Biochemist: The target is an Immunity protein 30 domain-containing protein from Pseudomonadota, and the binder is a 67-residue minibinder.

Target sequence: MAENFSFDRWRDCLHACADFASEEKCDEFLGLLKAAEENMSYEVVVELLRTFSDADDFGIQDRTRNVVEATDRHIFYPALIREIGGIIDRAPQKQWAVTIVGIEFEYGDFDSLMRNVLQSSGEERAGFISFLKSSEFMSEYPKVSKYLIGL

Starting binder: RSREEIEEFLARLLADLVETAEEEVESSKQRLAEQGREPTPELFERLMRLIARRFAVFFAQARRDLA

Modelled complex:
Amino acid sequence: MAENFSFDRWRDCLHACADFASEEKCDEFLGLLKAAEENMSYEVVVELLRTFSDADDFGIQDRTRNVVEATDRHIFYPALIREIGGIIDRAPQKQWAVTIVGIEFEYGDFDSLMRNVLQSSGEERAGFISFLKSSEFMSEYPKVSKYLIGL
Amino acid sequence: RSREEIEEFLARLLADLVETAEEEVESSKQRLAEQGREPTPELFERLMRLIARRFAVFFAQARRDLA
Repeated sequence: MAENFSFDRWRDCLHACADFASEEKCDEFLGLLKAAEENMSYEVVVELLRTFSDADDFGIQDRTRNVVEATDRHIFYPALIREIGGIIDRAPQKQWAVTIVGIEFEYGDFDSLMRNVLQSSGEERAGFISFLKSSEFMSEYPKVSKYLIGL
Repeated sequence: RSREEIEEFLARLLADLVETAEEEVESSKQRLAEQGREPTPELFERLMRLIARRFAVFFAQARRDLA
């Protein structure tokens, strides 16, 4: 982490503007995304994932998605498993969880993601598997059923 | 805030939206290549629909802000 980057300050500013409620907040959020790209870590990815919501955002949250998707999967996949429940709760209408996990199913290393899921704590593991079994995810990505055999 | 300020804001966001769409296409191709996979028409079409949805969201909100 660069000495001029303060994670705590970045985190607090990020969440203060993540409702996209004004043009100034949108501009600040985009600037904070750039700072995140330059100072990426597991903790940064976790906080970015915590910004996904149903907010009207001019499409800015897709930029957040691109940023976390570009992160090393050894960081991204554990963070995603940890945070998926919160994403589901905050974005029931926009269904960011379906979009994020669906892209990893199609373009990601889904074998690696599932290995991480199966190695996770019981609650995180059960929650992620329950999400993959949900009608929301299965209707869009029915081929995921092959990864769920015996689960 | 003036109409000019709103238009300048939307222009900046649109430029960002175009740039990130190009980056997303390249990143997706790179991710498949790293796995020894080739892009298929089906994967490309789904990616284009996601990108198109992002533009649709932007323009719907822009229309409301300029109304």

What is the site like?

Structural biologist: It spans helices and loops. The target offers nonpolar surface at F58, I60, I103 and Y107, among acidic residues such as D62, E104 and E106 and the basic R63 and R65. The binder lays two helices across it. Every structure and outcome discussed here is computed rather than measured.

Biochemist: Each step modifies the best design so far, which we call the template. What does L43→P do?

Structural biologist: Binder L43, in helix 2, rests against target E106 and Y107 and makes a backbone hydrogen bond to Y107. With proline, predicted affinity is much lower. No reliable pose emerges, but proline lacks an amide hydrogen and restricts the backbone, so it may distort this part of the helix.

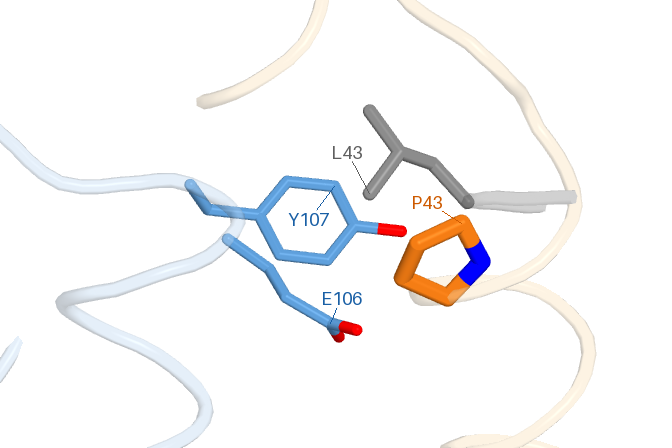
L43→P is overlaid on the template's pose near target E106 and Y107, with the old side chain gray, the new one orange and target residues blue. Throughout, dashed lines are the polar contacts of just the one model drawn; the text counts only contacts that most of the models share.

Biochemist: And R37→G, in the loop between the helices?

Structural biologist: Binder R37 hydrogen-bonds to the backbone of target E106. Glycine lowers predicted affinity sharply and leaves the binder's placement uncertain. Removing the side chain probably costs that bond and loosens the loop.

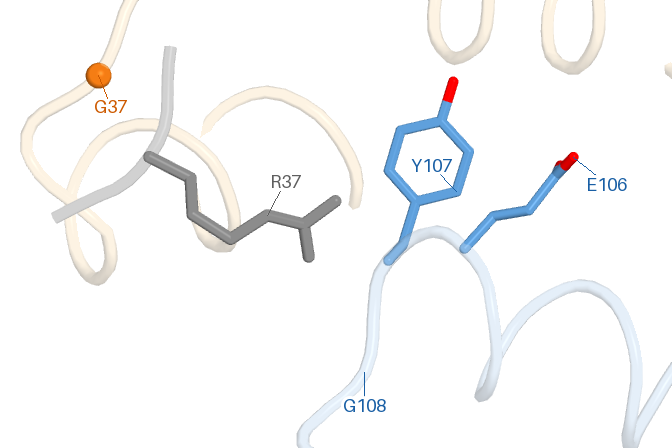
R37→G is overlaid on the template's pose beside target E106, Y107 and G108.

Biochemist: What about L32→Y?

Structural biologist: Binder L32, in helix 1, lies against target Y107. Predicted affinity is far lower with tyrosine. The new ring still meets Y107 and adds a hydrogen bond to the target's E106 backbone, so those contacts don't explain the loss. Binder R31 ends up near target R73, and repulsion there might contribute.

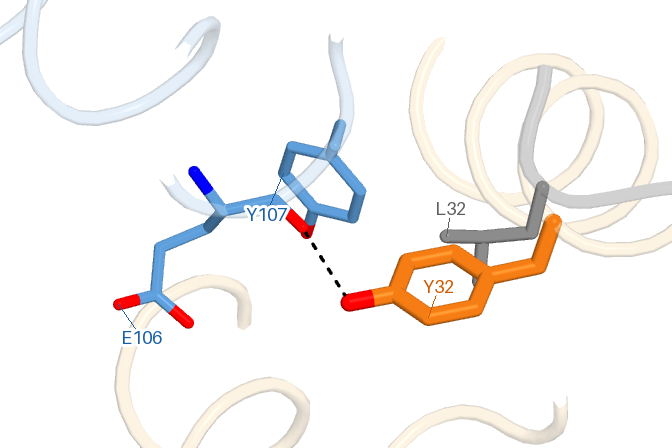
L32→Y is shown with target E106 and Y107.

Biochemist: Suppose we pair substitutions, as in E23→D/L32→K.

Structural biologist: Binder E23, in helix 1, forms a salt bridge with target R63, while L32 touches target Y107. The pair gives much lower predicted affinity, without a dependable pose. The shorter acid may reach poorly, or lysine may suit the aromatic contact badly; the effects can't be separated.

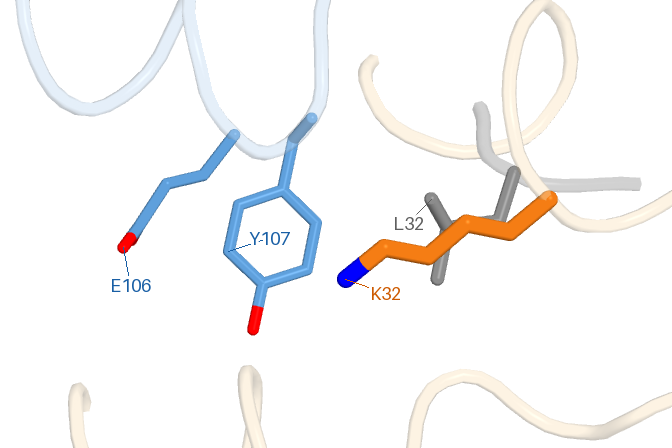
L32→K is superimposed on the template's pose near target E106 and Y107.

Biochemist: How does F9→I/A62→N fare?

Structural biologist: Binder F9, in helix 1, sits against target E23, C26, D27 and F58; A62, in helix 2, only grazes target F58. Predicted affinity falls a long way, and the complex can't be placed with confidence. Losing the ring's broad contact is a plausible cause, though the asparagine could share the blame.

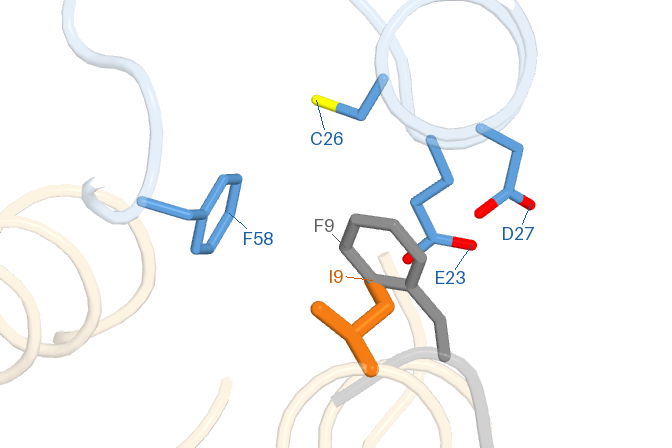
F9→I is overlaid on the template's pose with target E23, C26, D27 and F58.

Biochemist: What happens with R31→N?

Structural biologist: Binder R31, in helix 1, pairs with target E104 in a salt bridge. Predicted affinity is lower after this step. Asparagine hydrogen-bonds to target R73 instead, and that neutral contact apparently can't replace the charge pair made by the longer arginine.

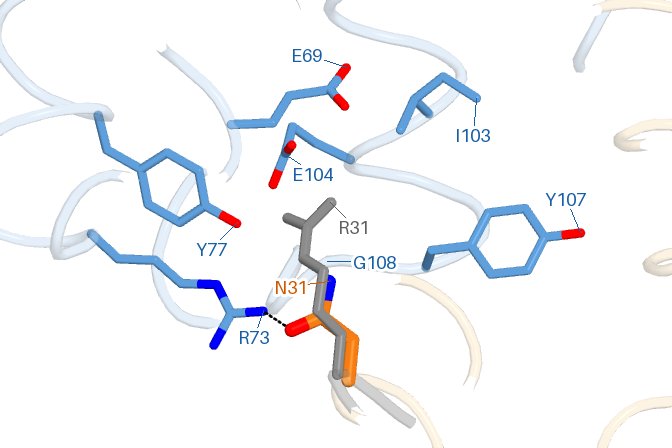
R31→N appears among target residues including E69, R73, E104 and Y107.

Biochemist: And L13→V/L32→W?

Structural biologist: In helix 1, binder L13 covers target F58 and I60, and L32 meets target Y107. This variant has lower predicted affinity. Valine reaches only I60. Tryptophan stays on Y107, but binder S28 loses its contact with that ring and binder L43 loses its backbone hydrogen bond. Either reduced packing at 13 or crowding at 32 could be responsible.

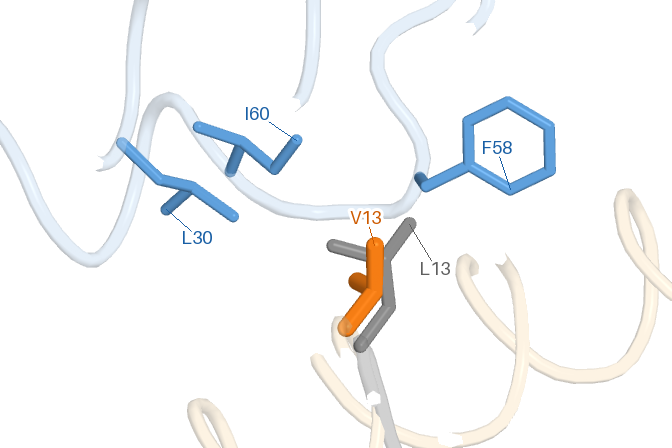
L13→V is shown with target L30, F58 and I60.

Biochemist: The starting design is still the template. What does L43→E give?

Structural biologist: The leucine touches target E106 and Y107, with that backbone bond to Y107. Predicted affinity is higher with glutamate, and this becomes the template. E43 keeps all those contacts, and binder P39 now settles against Y107. An acid beside target E106 is no obvious match, so the benefit may be indirect, perhaps through better seating of the loop.

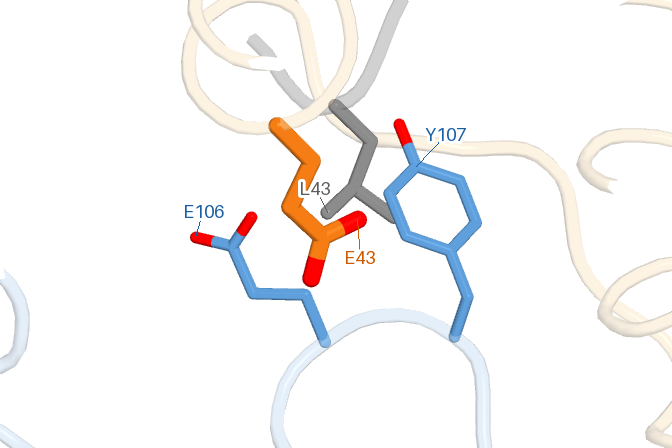
L43→E is shown beside target E106 and Y107.

Biochemist: From there, what about E43→A/D65→A?

Structural biologist: Binder E43 has the contacts just described, and D65, in helix 2, leans on target F58. Predicted affinity is about the same, so the template stays. A43 preserves the packing and backbone bond, A65 makes no lasting contact, and binder R37 switches from the target's E106 backbone to G108. The contacts at 43 evidently don't require glutamate, although the substitutions could be offsetting each other.

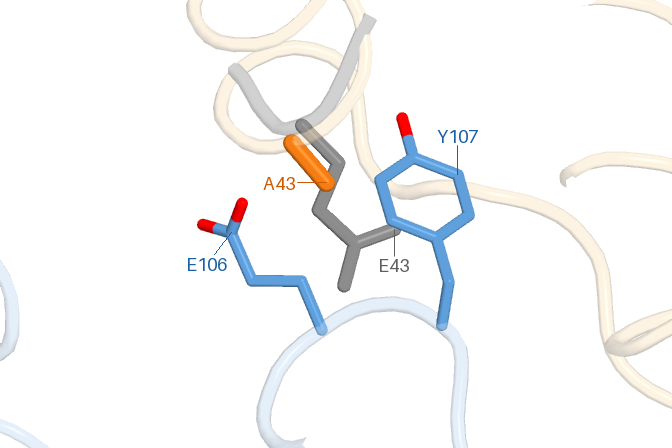
E43→A is shown with target E106 and Y107.

Biochemist: What comes of L32→V/R54→A?

Structural biologist: Binder L32 contacts target Y107. R54, in helix 2, lies against target D62 and forms a salt bridge with it, though close to target R65. There is a large drop in predicted affinity, and no trustworthy pose. Shortening both side chains probably sacrifices packing and a charge pair, in unknown proportions.

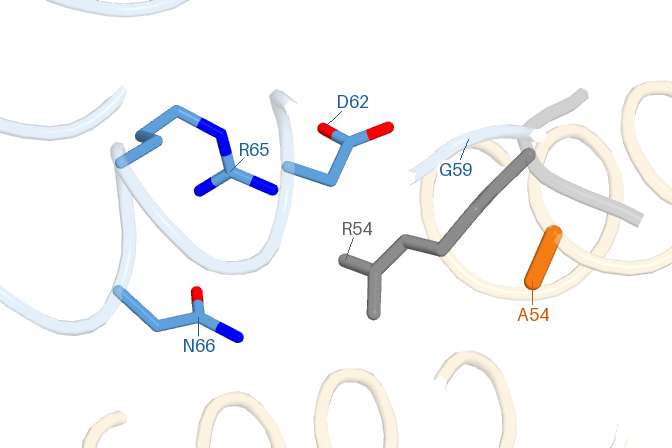
R54→A is superimposed on the template's pose near target G59, D62, R65 and N66.

Biochemist: And R1→K, at the binder's N terminus?

Structural biologist: R1 makes a salt bridge with target E23. Predicted affinity hardly moves, and the template keeps arginine. Lysine touches target E23 and pairs with target E24, suggesting that either positive side chain can find an acidic partner here.

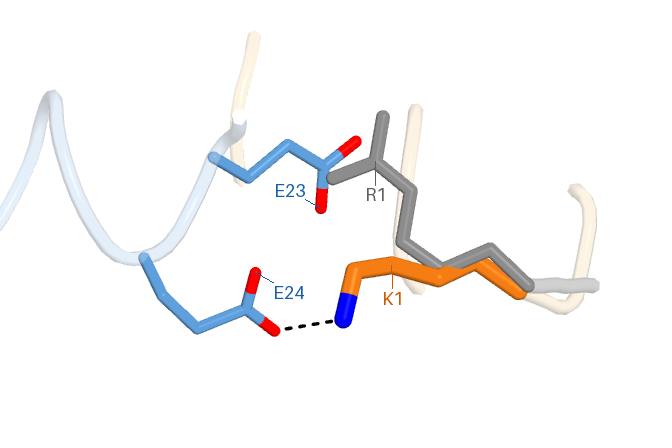
R1→K is shown with target E23 and E24.

Biochemist: What does L13→R do?

Structural biologist: Binder L13 lies on the nonpolar target residues F58 and I60. Arginine raises predicted affinity and joins E43 in the template. It retains both contacts and adds a salt bridge to target D27, so its long stem seems to stand in for leucine while its tip reaches an acid. Binder E19 also gains a bridge to target R63, and binder T20 gains contacts with target D62 and N66, which may contribute.

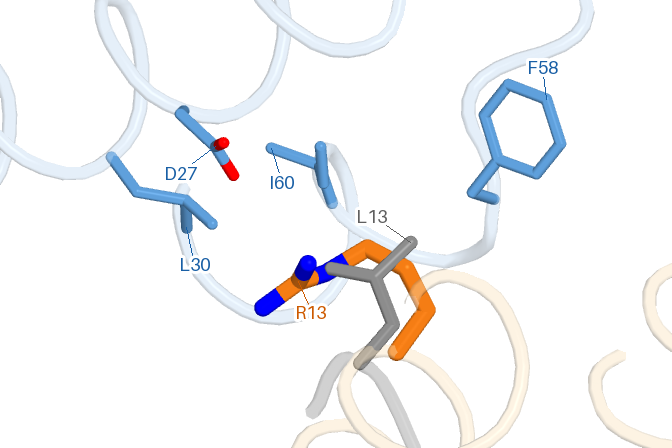
L13→R appears with target D27, L30, F58 and I60.

Biochemist: How about reversing a charge with E24→R?

Structural biologist: Binder E24, in helix 1, bridges to target R65 but lies near the like-charged target E69. Predicted affinity is essentially unchanged, so the substitution isn't carried forward. Arginine pairs with E69 and hydrogen-bonds to target N66, yet sits near R65, apparently exchanging one repulsion for another. Binder R13 also loses its bridge to target D27.

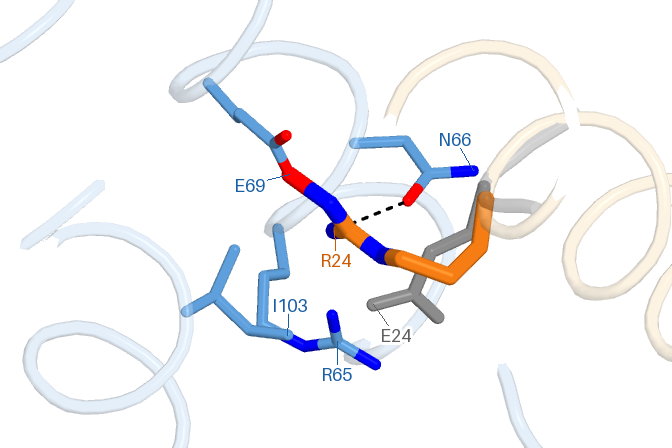
E24→R is shown among target R65, N66, E69 and I103.

Biochemist: And E24→D/L47→V?

Structural biologist: Binder E24 sits by target R65 and E69, while L47, in helix 2, touches target Y107. Predicted affinity ends up much lower. Aspartate keeps the same charged neighbours and hydrogen-bonds to target N66, and valine still reaches Y107. However, binder T20 loses contacts with target R63 and N66, and binder Q35 loses its bond to the target's G108 backbone. Either shorter side chain might shift how the helices sit.

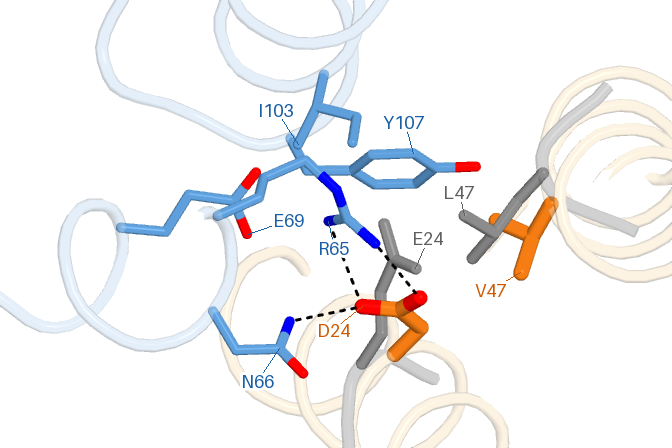
E24→D/L47→V is shown with target R65, N66, E69, I103 and Y107.

Biochemist: What about I6→E?

Structural biologist: Binder I6, in helix 1, has no persistent contact with the target. Predicted affinity stays about level, and the template is unchanged. Glutamate merely brushes target E23, so the position seems peripheral. The bridge from binder R13 to target D27 disappears again, which suggests it isn't essential.

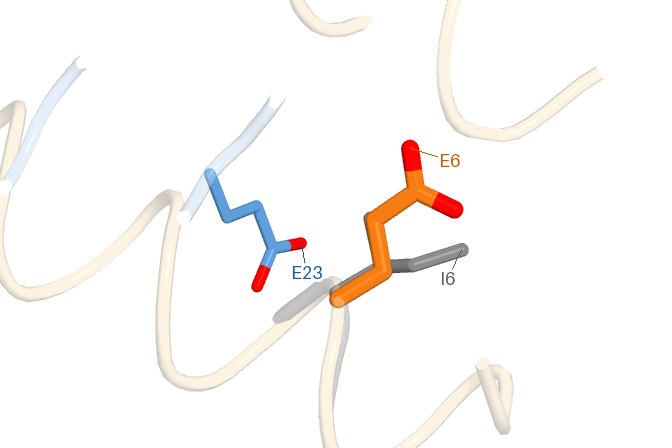
I6→E is shown near target E23.

Biochemist: How does E24→L/D65→A turn out?

Structural biologist: Binder E24 is paired with target R65 and close to target E69; binder D65 rests on target F58. Predicted affinity is higher, and both substitutions enter the template. L24 reaches target I103, while A65 touches F58. Binder L17 and Q61 gain contacts with target D62 and D57 respectively, although binder R13 and E19 lose their salt bridges. Leucine may help by avoiding the mixed charges and using nonpolar surface, and alanine may suit the aromatic ring better than an acid. Neither is tested alone, so the credit belongs to the pair.

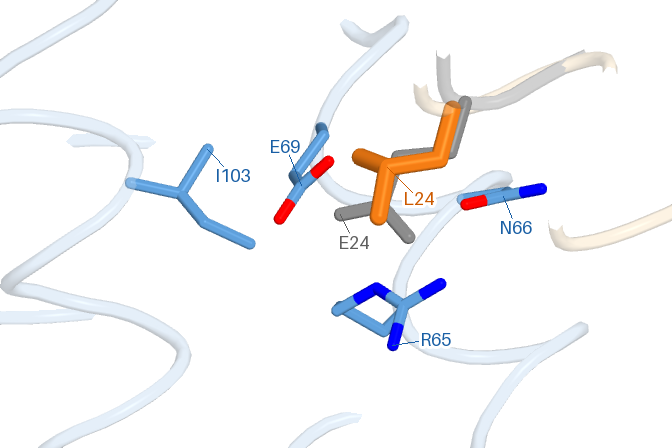
E24→L is shown with target R65, N66, E69 and I103.

Biochemist: Which design ranks highest overall?

Structural biologist: The one carrying L13→R/E24→L/L43→E/D65→A. Its predicted affinity is much higher than the starting design's, and its interface is modelled with confidence.

Its sequence: RSREEIEEFLARRLADLVETAEELVESSKQRLAEQGREPTPEEFERLMRLIARRFAVFFAQARRALA

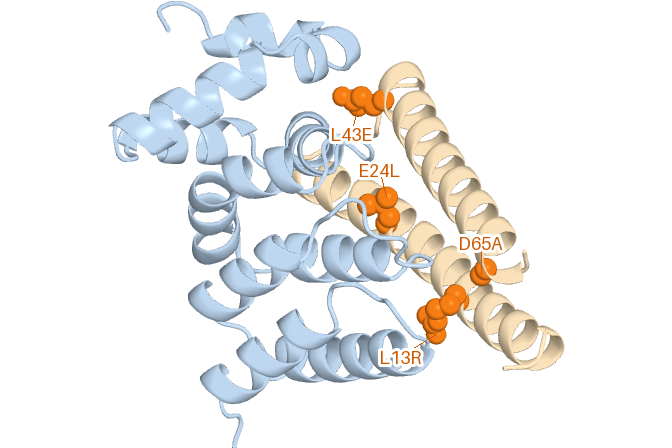
The whole final complex is shown with the target pale blue, the binder pale orange and side chains that differ from the start as orange spheres.

Biochemist: So what does this target want from a binder?

Structural biologist: The predictions favor covering two nonpolar patches. Around target F58, the binder uses an aromatic F9, along with L10, its own F58 and a long side chain at 13, where arginine outranks leucine. Around target I103 and Y107, it uses leucines at 24, 32, 47 and 50. Nearby, binder R37 bonds to the target backbone, and position 43 offers a backbone bond to Y107, with glutamate preferred over leucine and alanine apparently tolerated.

They also favor long positive side chains facing the target's acids: binder R31 at target E104, and probably binder R46 at target E106 and R54 at target D62. Where target charges are mixed, as beside binder position 24, reversing the charge gains nothing, while leucine together with alanine at 65 does better. Binder positions 1 and 6 look tolerant.

The clearest things to avoid are proline at 43, glycine at 37, tyrosine at 32 and asparagine at 31. Variants that shorten the side chains at 9, 13, 47 or 54 also have lower predicted affinity, though each carries a second substitution, so that warning is less certain.